Substitutions in a nanobody against a Turicibacter HTH-like domain

The starting design is a 126-residue nanobody modelled against an HTH-like domain-containing protein from Turicibacter. All structures and binding outcomes here come from prediction, not experiment.

Target sequence: MEELRLGKALRELYNQAAQAQDRVIMLYLFGVKHGKMIVEKQLSLSYILCYAQLPESYRSEIEKGIKLGQYVKAIER

Starting nanobody: DVQLVESGGGLVQAGGSLRLSCAASGFTVGDYIMYWGRQAPGKGREWVSGISAGEGYTAYASSVKGRFTISRDNAKNTLYLQMNNLKPEDTALYYCVKVTFGDDDDDDDDDIDEYWGQGTQVTVSS

Co-folded model of the target and the binder:
């Protein structure tokens, strides 16, 4: 299921934050990276967040990342 | 052995309430992501509500938000779903589900496992 894979990806990205202040940036980055698929396949952010073991309140930050992804792309390493 | 036994379903009039229970054995409910899913006749399975491991963050499908409440009781090793203001479209077989993530060492890209209960029927009459 796509939400399960994205939830795992979100958790991993969130955990990669070097400092606590970078965690919000990781939520934005998740939205930039995966936002097109989330919108096109109408995936549930609530489901993704639950599987990432993150609070529903983080939805707004991911949504900002999705919108930002209309203008930018993540740098791949 | 992992077992999930759902109960509390039944026939209820629209506007009514039911409380579903999922008695778990073979693991501790607070250690795993758990959720309620449902399947209406002739339709695919739908995620309804989930609760995270540890902190117990909760999430709800938009169709049930504000009406349903997921909770757990770690002492009784039981997951609950309180369903209020029930509607005929809530009619479904409701499943309790345990989620585990696989080992990162595996080459297999399917590293997420779900264990499903047998389900409990909820029928909402108009």
């Amino acid at each position: 299921m796509e939400e399960l894979r994205l939830g795992k990806a979100l958790r991993e990205l969130y955990n990669q934050a070097a400092q606590a202040q970078d965690r919000v940036i990781m939520l934005y980055l998740f939205g930039v990276k995966h936002g097109k698929m989330i919108v096109e396949k109408q995936l549930s952010l609530s489901y993704i967040l639950c599987y990432a073991q993150l609070p529903e309140s983080y939805r707004s930050e991911i949504e900002k990342g999705i919108k930002l992804g209309q203008y930018v792309k993540a740098i791949e390493r | 052995d992992v077992q999930l036994v759902e109960s509390g379903g039944g026939l209820v009039q629209a506007g009514g309430s039911l409380r579903l229970s999922c008695a778990a054995s073979g693991f501790t409910v607070g250690d795993y992501i758990m959720y309620w899913g449902r399947q209406a006749p002739g339709k695919g399975r739908e995620w309804v509500s989930g609760i995270s491991a540890g902190e117990g963050y909760t999430a709800y499908a938009s169709s049930v938000k504000g009406r349903f409440t997921i909770s757990r009781d770690n002492a009784k090793n039981t997951l609950y779903l309180q369903m209020n203001n029930l509607k005929p479209e809530d009619t479904a077989l409701y499943y309790c589900v345990k989620v585990t993530f696989g080992d990162d060492d595996d080459d297999d890209d399917d590293d997420i496992d779900e264990y499903w209960g047998q389900g409990t029927q909820v029928t909402v009459s108009s």

Numbering runs sequentially along each chain, with no antibody scheme. The binder sits on a target helix carrying S46, Y47 and Y51, and on the following loop, Q53 to P55. In CDR1, I33 lies against target Y51 and Q53, and Y35 against Y47 and Y51. Framework W47 covers target S46 and Y47. In CDR2, S52 meets target Q53, Y57 lies along the loop, and A59 touches S46. From CDR3, V99 contacts target Y51, I112 and E114 reach L4, and E114 hydrogen-bonds to Y51. Each trial modifies the binder and is compared with the incumbent, the best design so far.

Trial 1 makes Y57V, and the binder is now predicted to bind less readily. The tyrosine lies across target Q53, L54 and P55, whereas the valine variant cannot be placed with confidence. A short, branched side chain probably cannot cover the loop as a flat ring does.

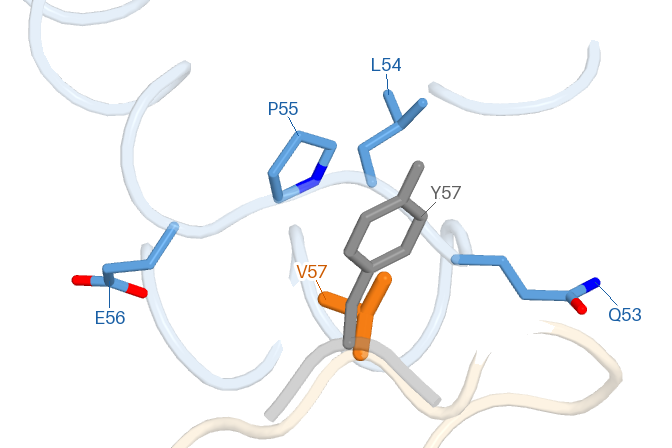
Y57V beside target Q53, L54, P55 and E56, with the old side chain gray, the new one orange and target residues blue. Each close-up shows one of several predicted models, with close polar atoms joined by dashes; the text counts only contacts that most of the models share.

Predicted affinity after trial 2, I33F with V99I, is about unchanged. F33 trades isoleucine's contacts with target Y51 and Q53 for one with C50, which binder A59 now also touches. I99 meets target Y51 just as valine does. The pair rearranges the packing without a clear gain, and neither substitution is kept.

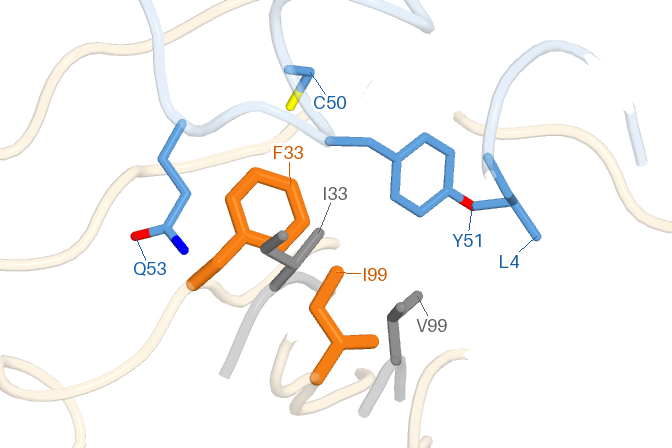
I33F and V99I with target L4, C50, Y51 and Q53.

Given S52K and V99I in trial 3, the model expects diminished binding. The incumbent's contacts from S52 to target Q53 and from V99 to Y51 give way to an uncertain pose. Since V99I is tolerated in trial 2, the long, charged lysine is the likelier cause, though it is not tested alone.

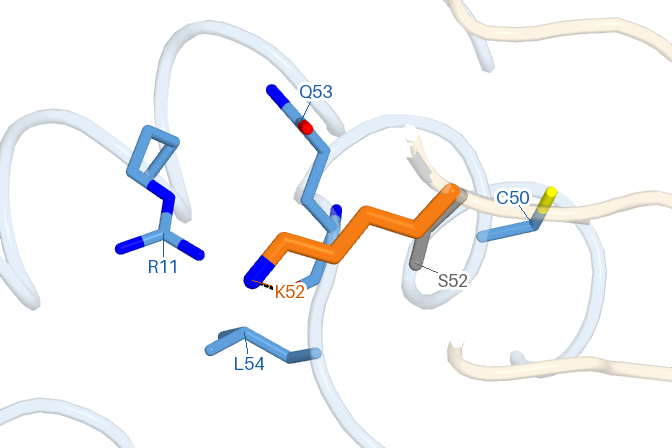
S52K with target R11, C50, Q53 and L54.

With Y57F in trial 4, the binder is expected to bind much as before. Phenylalanine keeps the packing on target Q53, L54 and P55. Elsewhere, binder V99 swaps target Y51 for L4, and I112 picks up R5. Set beside the valine result, this suggests that the ring matters and its hydroxyl is dispensable.

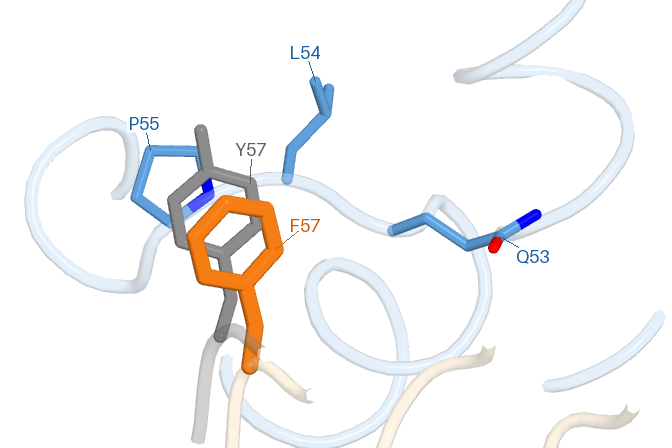
Y57F with target Q53, L54 and P55.

Trial 5 is Y35F, and modelled affinity is essentially unchanged. The tyrosine touches target Y47 and Y51, while phenylalanine retains only Y51. Neither the hydroxyl nor the contact with Y47 appears to contribute much.

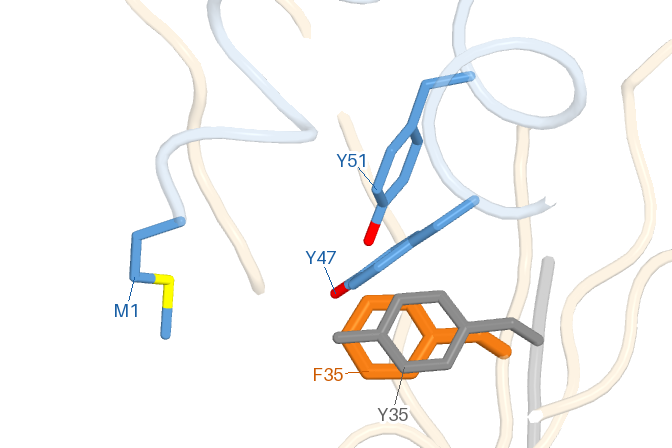
Y35F with target M1, Y47 and Y51.

For F101Y in trial 6, the model expects unaltered binding. F101 in CDR3 only grazes target K8 and Y51, whereas tyrosine rests against K8 and hydrogen-bonds to the Y51 backbone. Binder D110 also comes near target E12, and repulsion between these acids might offset the gain. The starting design remains the incumbent.

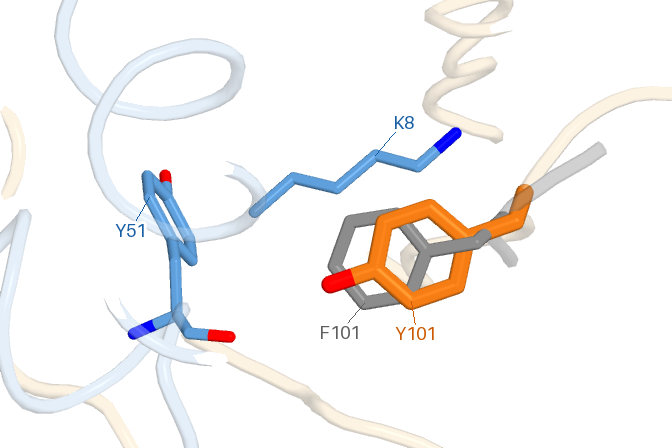
F101Y with target K8 and Y51.

Trial 7 pairs G50W with V99E, and the binder is predicted to bind less readily. Beforehand, G50 in CDR2 skims target C50 and V99 leans on Y51; afterwards there is no reliable pose. Tryptophan may not fit where glycine sits, and glutamate puts a charge into a hydrophobic contact. Either could be responsible.

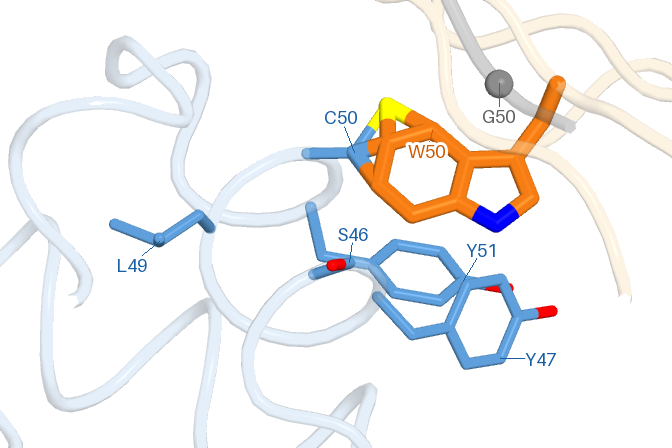
G50W with target S46, Y47, L49, C50 and Y51.

Predicted affinity after trial 8, A59H with D104G, is improved. Alanine reaches only target S46. Histidine adds packing on L49, C50, P55 and E56, and hydrogen-bonds to E56 and the L54 backbone, as suits a ring that can both pack and form polar bonds. Binder A53 also gains a backbone hydrogen bond to target Q53. Position 104 in CDR3 has no lasting target contact either way, so the contacts point to histidine, although this trial cannot separate the two. Both enter the new incumbent.

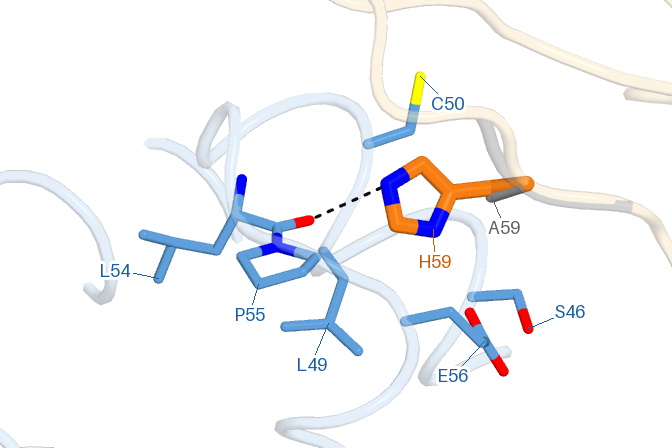
A59H with target S46, L49, C50, L54, P55 and E56.

Given D105P in trial 9, the model expects about the same binding. Neither aspartate nor proline holds a contact with the target, so removing a charge and stiffening this part of CDR3 seems to matter little.

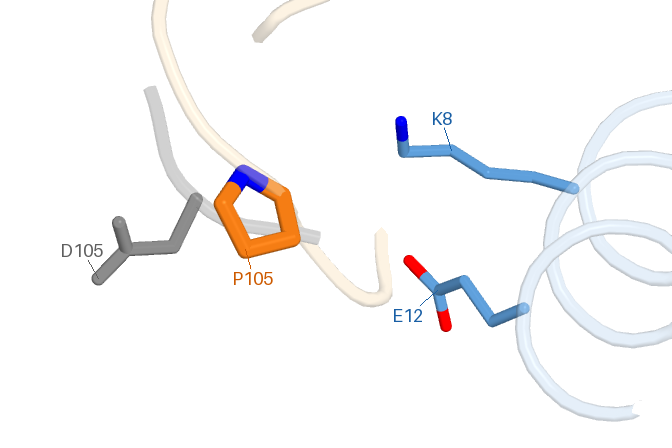
D105P with target K8 and E12.

Trial 10 combines Y57Q and V99I, and the binder is expected to bind less readily. Glutamine keeps target P55 but gives up Q53 and L54, while I99 still meets Y51. Binder H59 also loses its packing on target P55 and a hydrogen bond to E56. Despite the accompanying substitution, this fits the idea that a ring at 57 covers the loop, and perhaps steadies the nearby histidine.

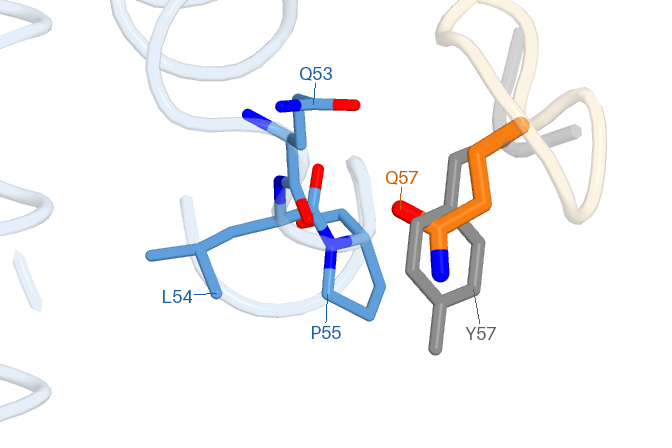
Y57Q with target Q53, L54 and P55.

Modelled affinity after Y35M in trial 11 is greatly improved. In the current incumbent, Y35 makes only glancing contact with target Y47 and Y51, whereas methionine packs against C50 and Y51. Since phenylalanine made no real difference earlier, the benefit probably comes from a flexible hydrophobic chain fitting the helix more closely than a rigid ring. M35 is carried forward.

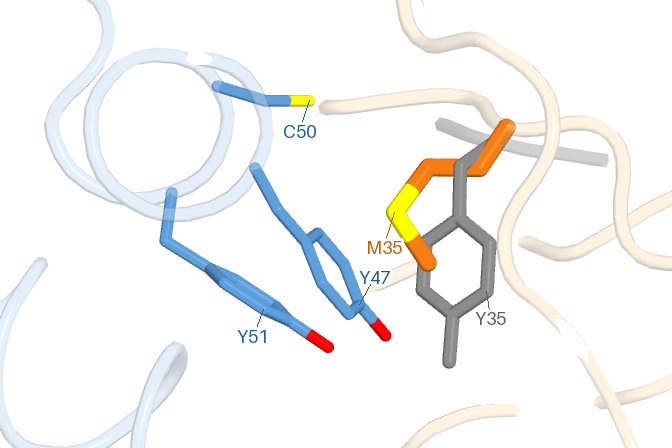
Y35M with target Y47, C50 and Y51.

Given I33L in trial 12, the model expects improved binding. Leucine preserves the contacts with target Y51 and Q53 and adds C50, although binder V99 loses Y51. Phenylalanine here reached C50 but surrendered the other two, so leucine's shape, branching farther from the backbone than isoleucine's, seems to span the patch best. L33 joins the incumbent.

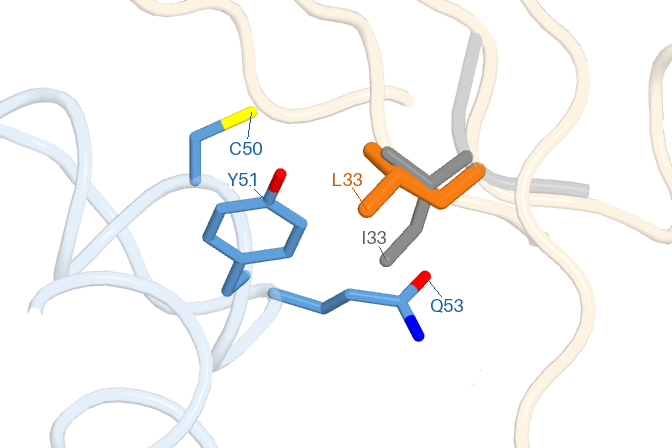
I33L with target C50, Y51 and Q53.

With A53Q in trial 13, the binder is predicted to bind as before. The backbone hydrogen bond to target Q53 survives, and the new glutamine adds packing and another hydrogen bond to that residue. The extra contacts bring no clear benefit, perhaps because ordering a flexible polar side chain costs about what it earns. Alanine stays.

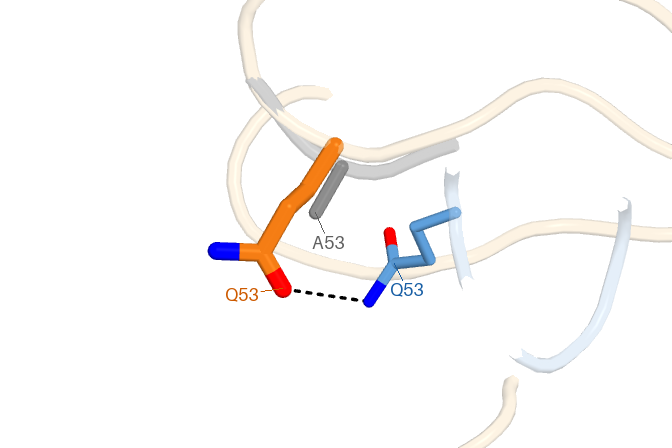
Binder A53Q with target Q53.

Predicted affinity after trial 14, I112V with E114D, is about unchanged. Valine still rests on target L4, but the shorter aspartate only brushes Y51 and loses glutamate's hydrogen bond. That bond does not look essential.

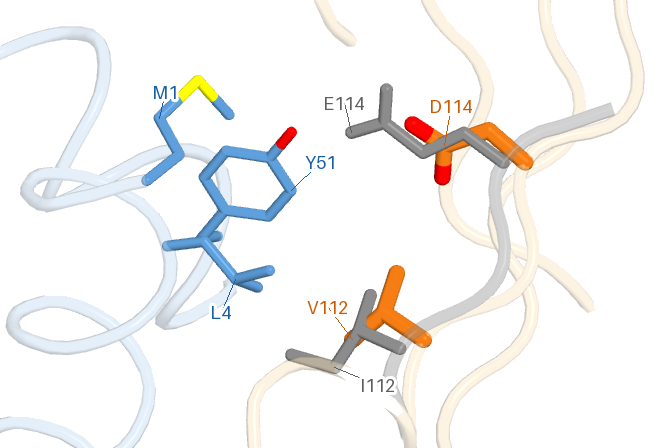
I112V and E114D with target M1, L4 and Y51.

For S52Y in trial 15, the model expects sharply diminished binding. Tyrosine touches target Q53 as serine does, and binder F101 gains a contact there. However, binder L33 and Y57 both lose Q53, and the backbone hydrogen bond from A53 disappears. The large ring apparently disrupts the arrangement around target Q53. Together with the lysine trial, this argues for a small residue at 52.

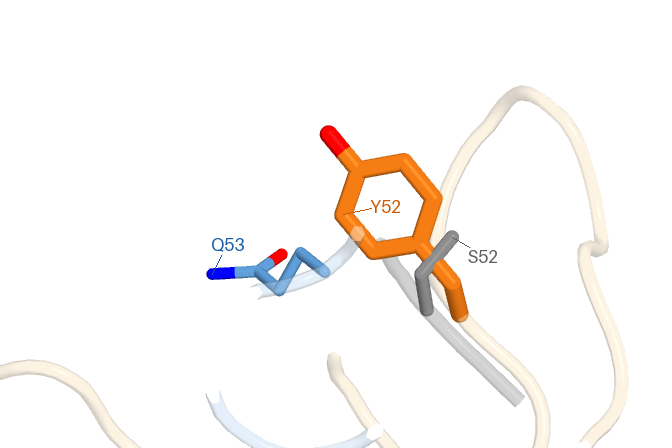
S52Y with target Q53.

Trial 16 makes D109E, and the binder is expected to bind as before. Aspartate packs against target R5 and forms a salt bridge with it, while glutamate holds no stable contact despite having the same charge. Binder Y57 also slips off target Q53. The salt bridge seems to be worth little, as is common for ion pairs near solvent.

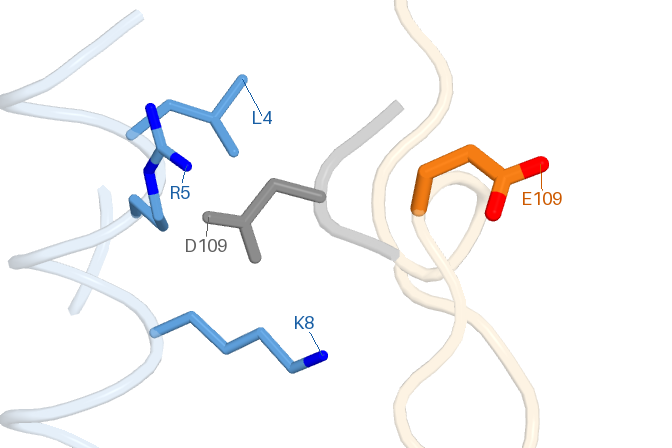
D109E with target L4, R5 and K8.

Modelled affinity after H59D in trial 17 is greatly reduced. In this incumbent, histidine packs on target L49, C50 and E56 and hydrogen-bonds to the L54 and E56 backbones. Aspartate retains only the E56 contacts, and the pose shifts. Binder M35 and E46 pick up target Y47, and W47 reaches E56, but L33, S52 and A53 all let go of target Q53. Losing the ring probably hurts, and placing an acid beside target E56 may add to the cost.

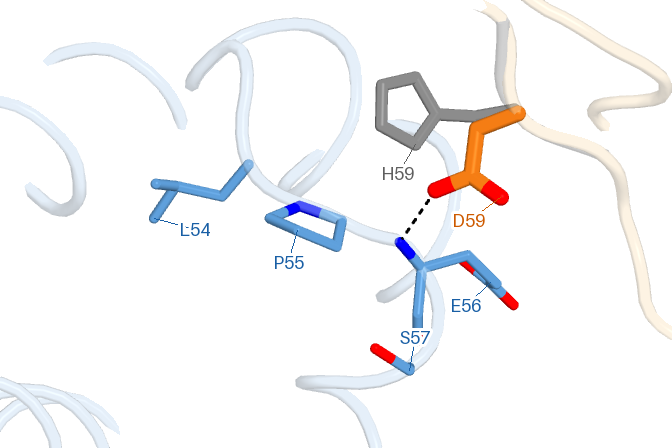
H59D with target L54, P55, E56 and S57, the old binder laid onto the new pose.

Given H59A in trial 18, the model expects much weaker binding. Alanine touches only target C50, giving up histidine's other packing and its hydrogen bonds. Binder Y57 also loses target Q53, and F101 loses Y51. Because G104 is still present, this reversal isolates histidine's value and supports it as the main source of the gain in trial 8. It also shows that the prediction suffers without any acid being introduced.

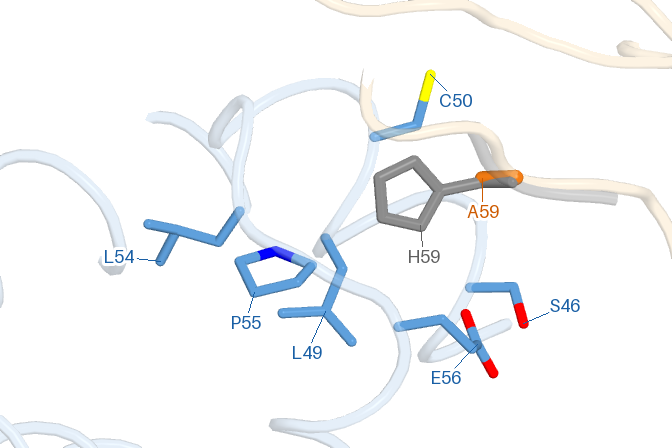
H59A with target S46, L49, C50, L54, P55 and E56.

With F101G in trial 19, the binder is predicted to bind about as before. Phenylalanine lies against target Y51 in this incumbent, glycine makes no lasting contact, and binder Y57 loses target Q53. Since tyrosine was also neutral, the side chain at 101 appears to add little.

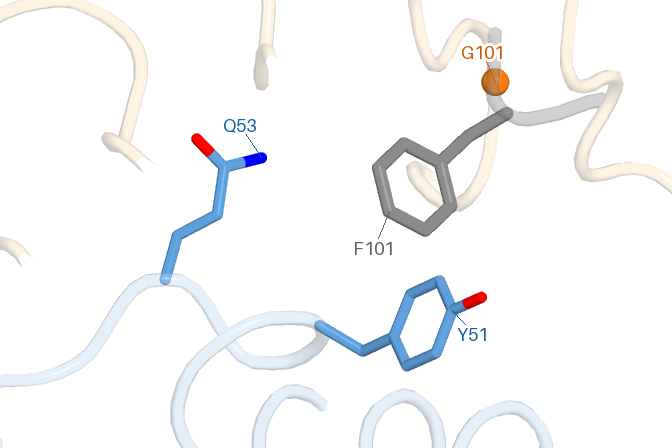
F101G with target Y51 and Q53.

The best design overall is the incumbent from trial 12, carrying I33L, Y35M, A59H and D104G. It is predicted to bind far better than the start, with a confidently modelled interface that also includes a salt bridge from framework K65 to target E56.

Final nanobody: DVQLVESGGGLVQAGGSLRLSCAASGFTVGDYLMMWGRQAPGKGREWVSGISAGEGYTHYASSVKGRFTISRDNAKNTLYLQMNNLKPEDTALYYCVKVTFGDGDDDDDDDIDEYWGQGTQVTVSS

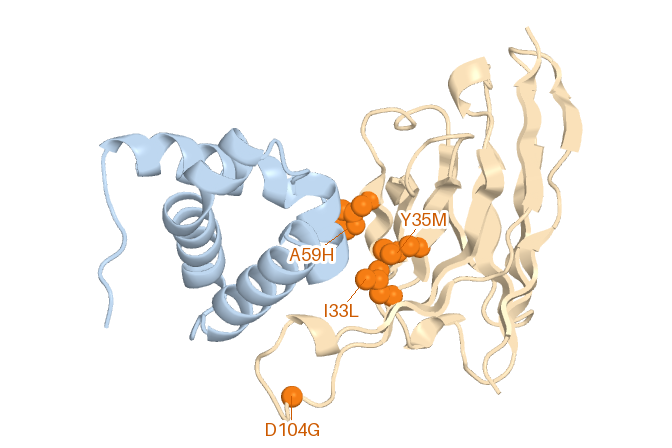
The whole final complex, with the target pale blue, the binder pale orange and side chains that differ from the start as orange spheres.

For this target, the predictions favor close packing around C50 and Y51 together with a good hold on the Q53 to P55 loop. Flexible aliphatic side chains do best on the helix, with leucine at binder position 33 and methionine at 35, alongside framework W47. The loop calls for an aromatic ring at 57 and a small residue at 52, leaving room for the backbone at 53 to bond to target Q53. Histidine at 59 links the two regions by packing on the helix and hydrogen-bonding to the target backbone.

The predictions disfavor bulk at 52, valine or glutamine at 57, and alanine or aspartate at 59. Tryptophan at 50 with glutamate at 99 is also best avoided, though the blame cannot be divided. CDR3 positions 101, 105, 109, 112 and 114 tolerate the substitutions tried, so the predicted gains lie mainly in how CDR1 and CDR2 fit the helix and its loop.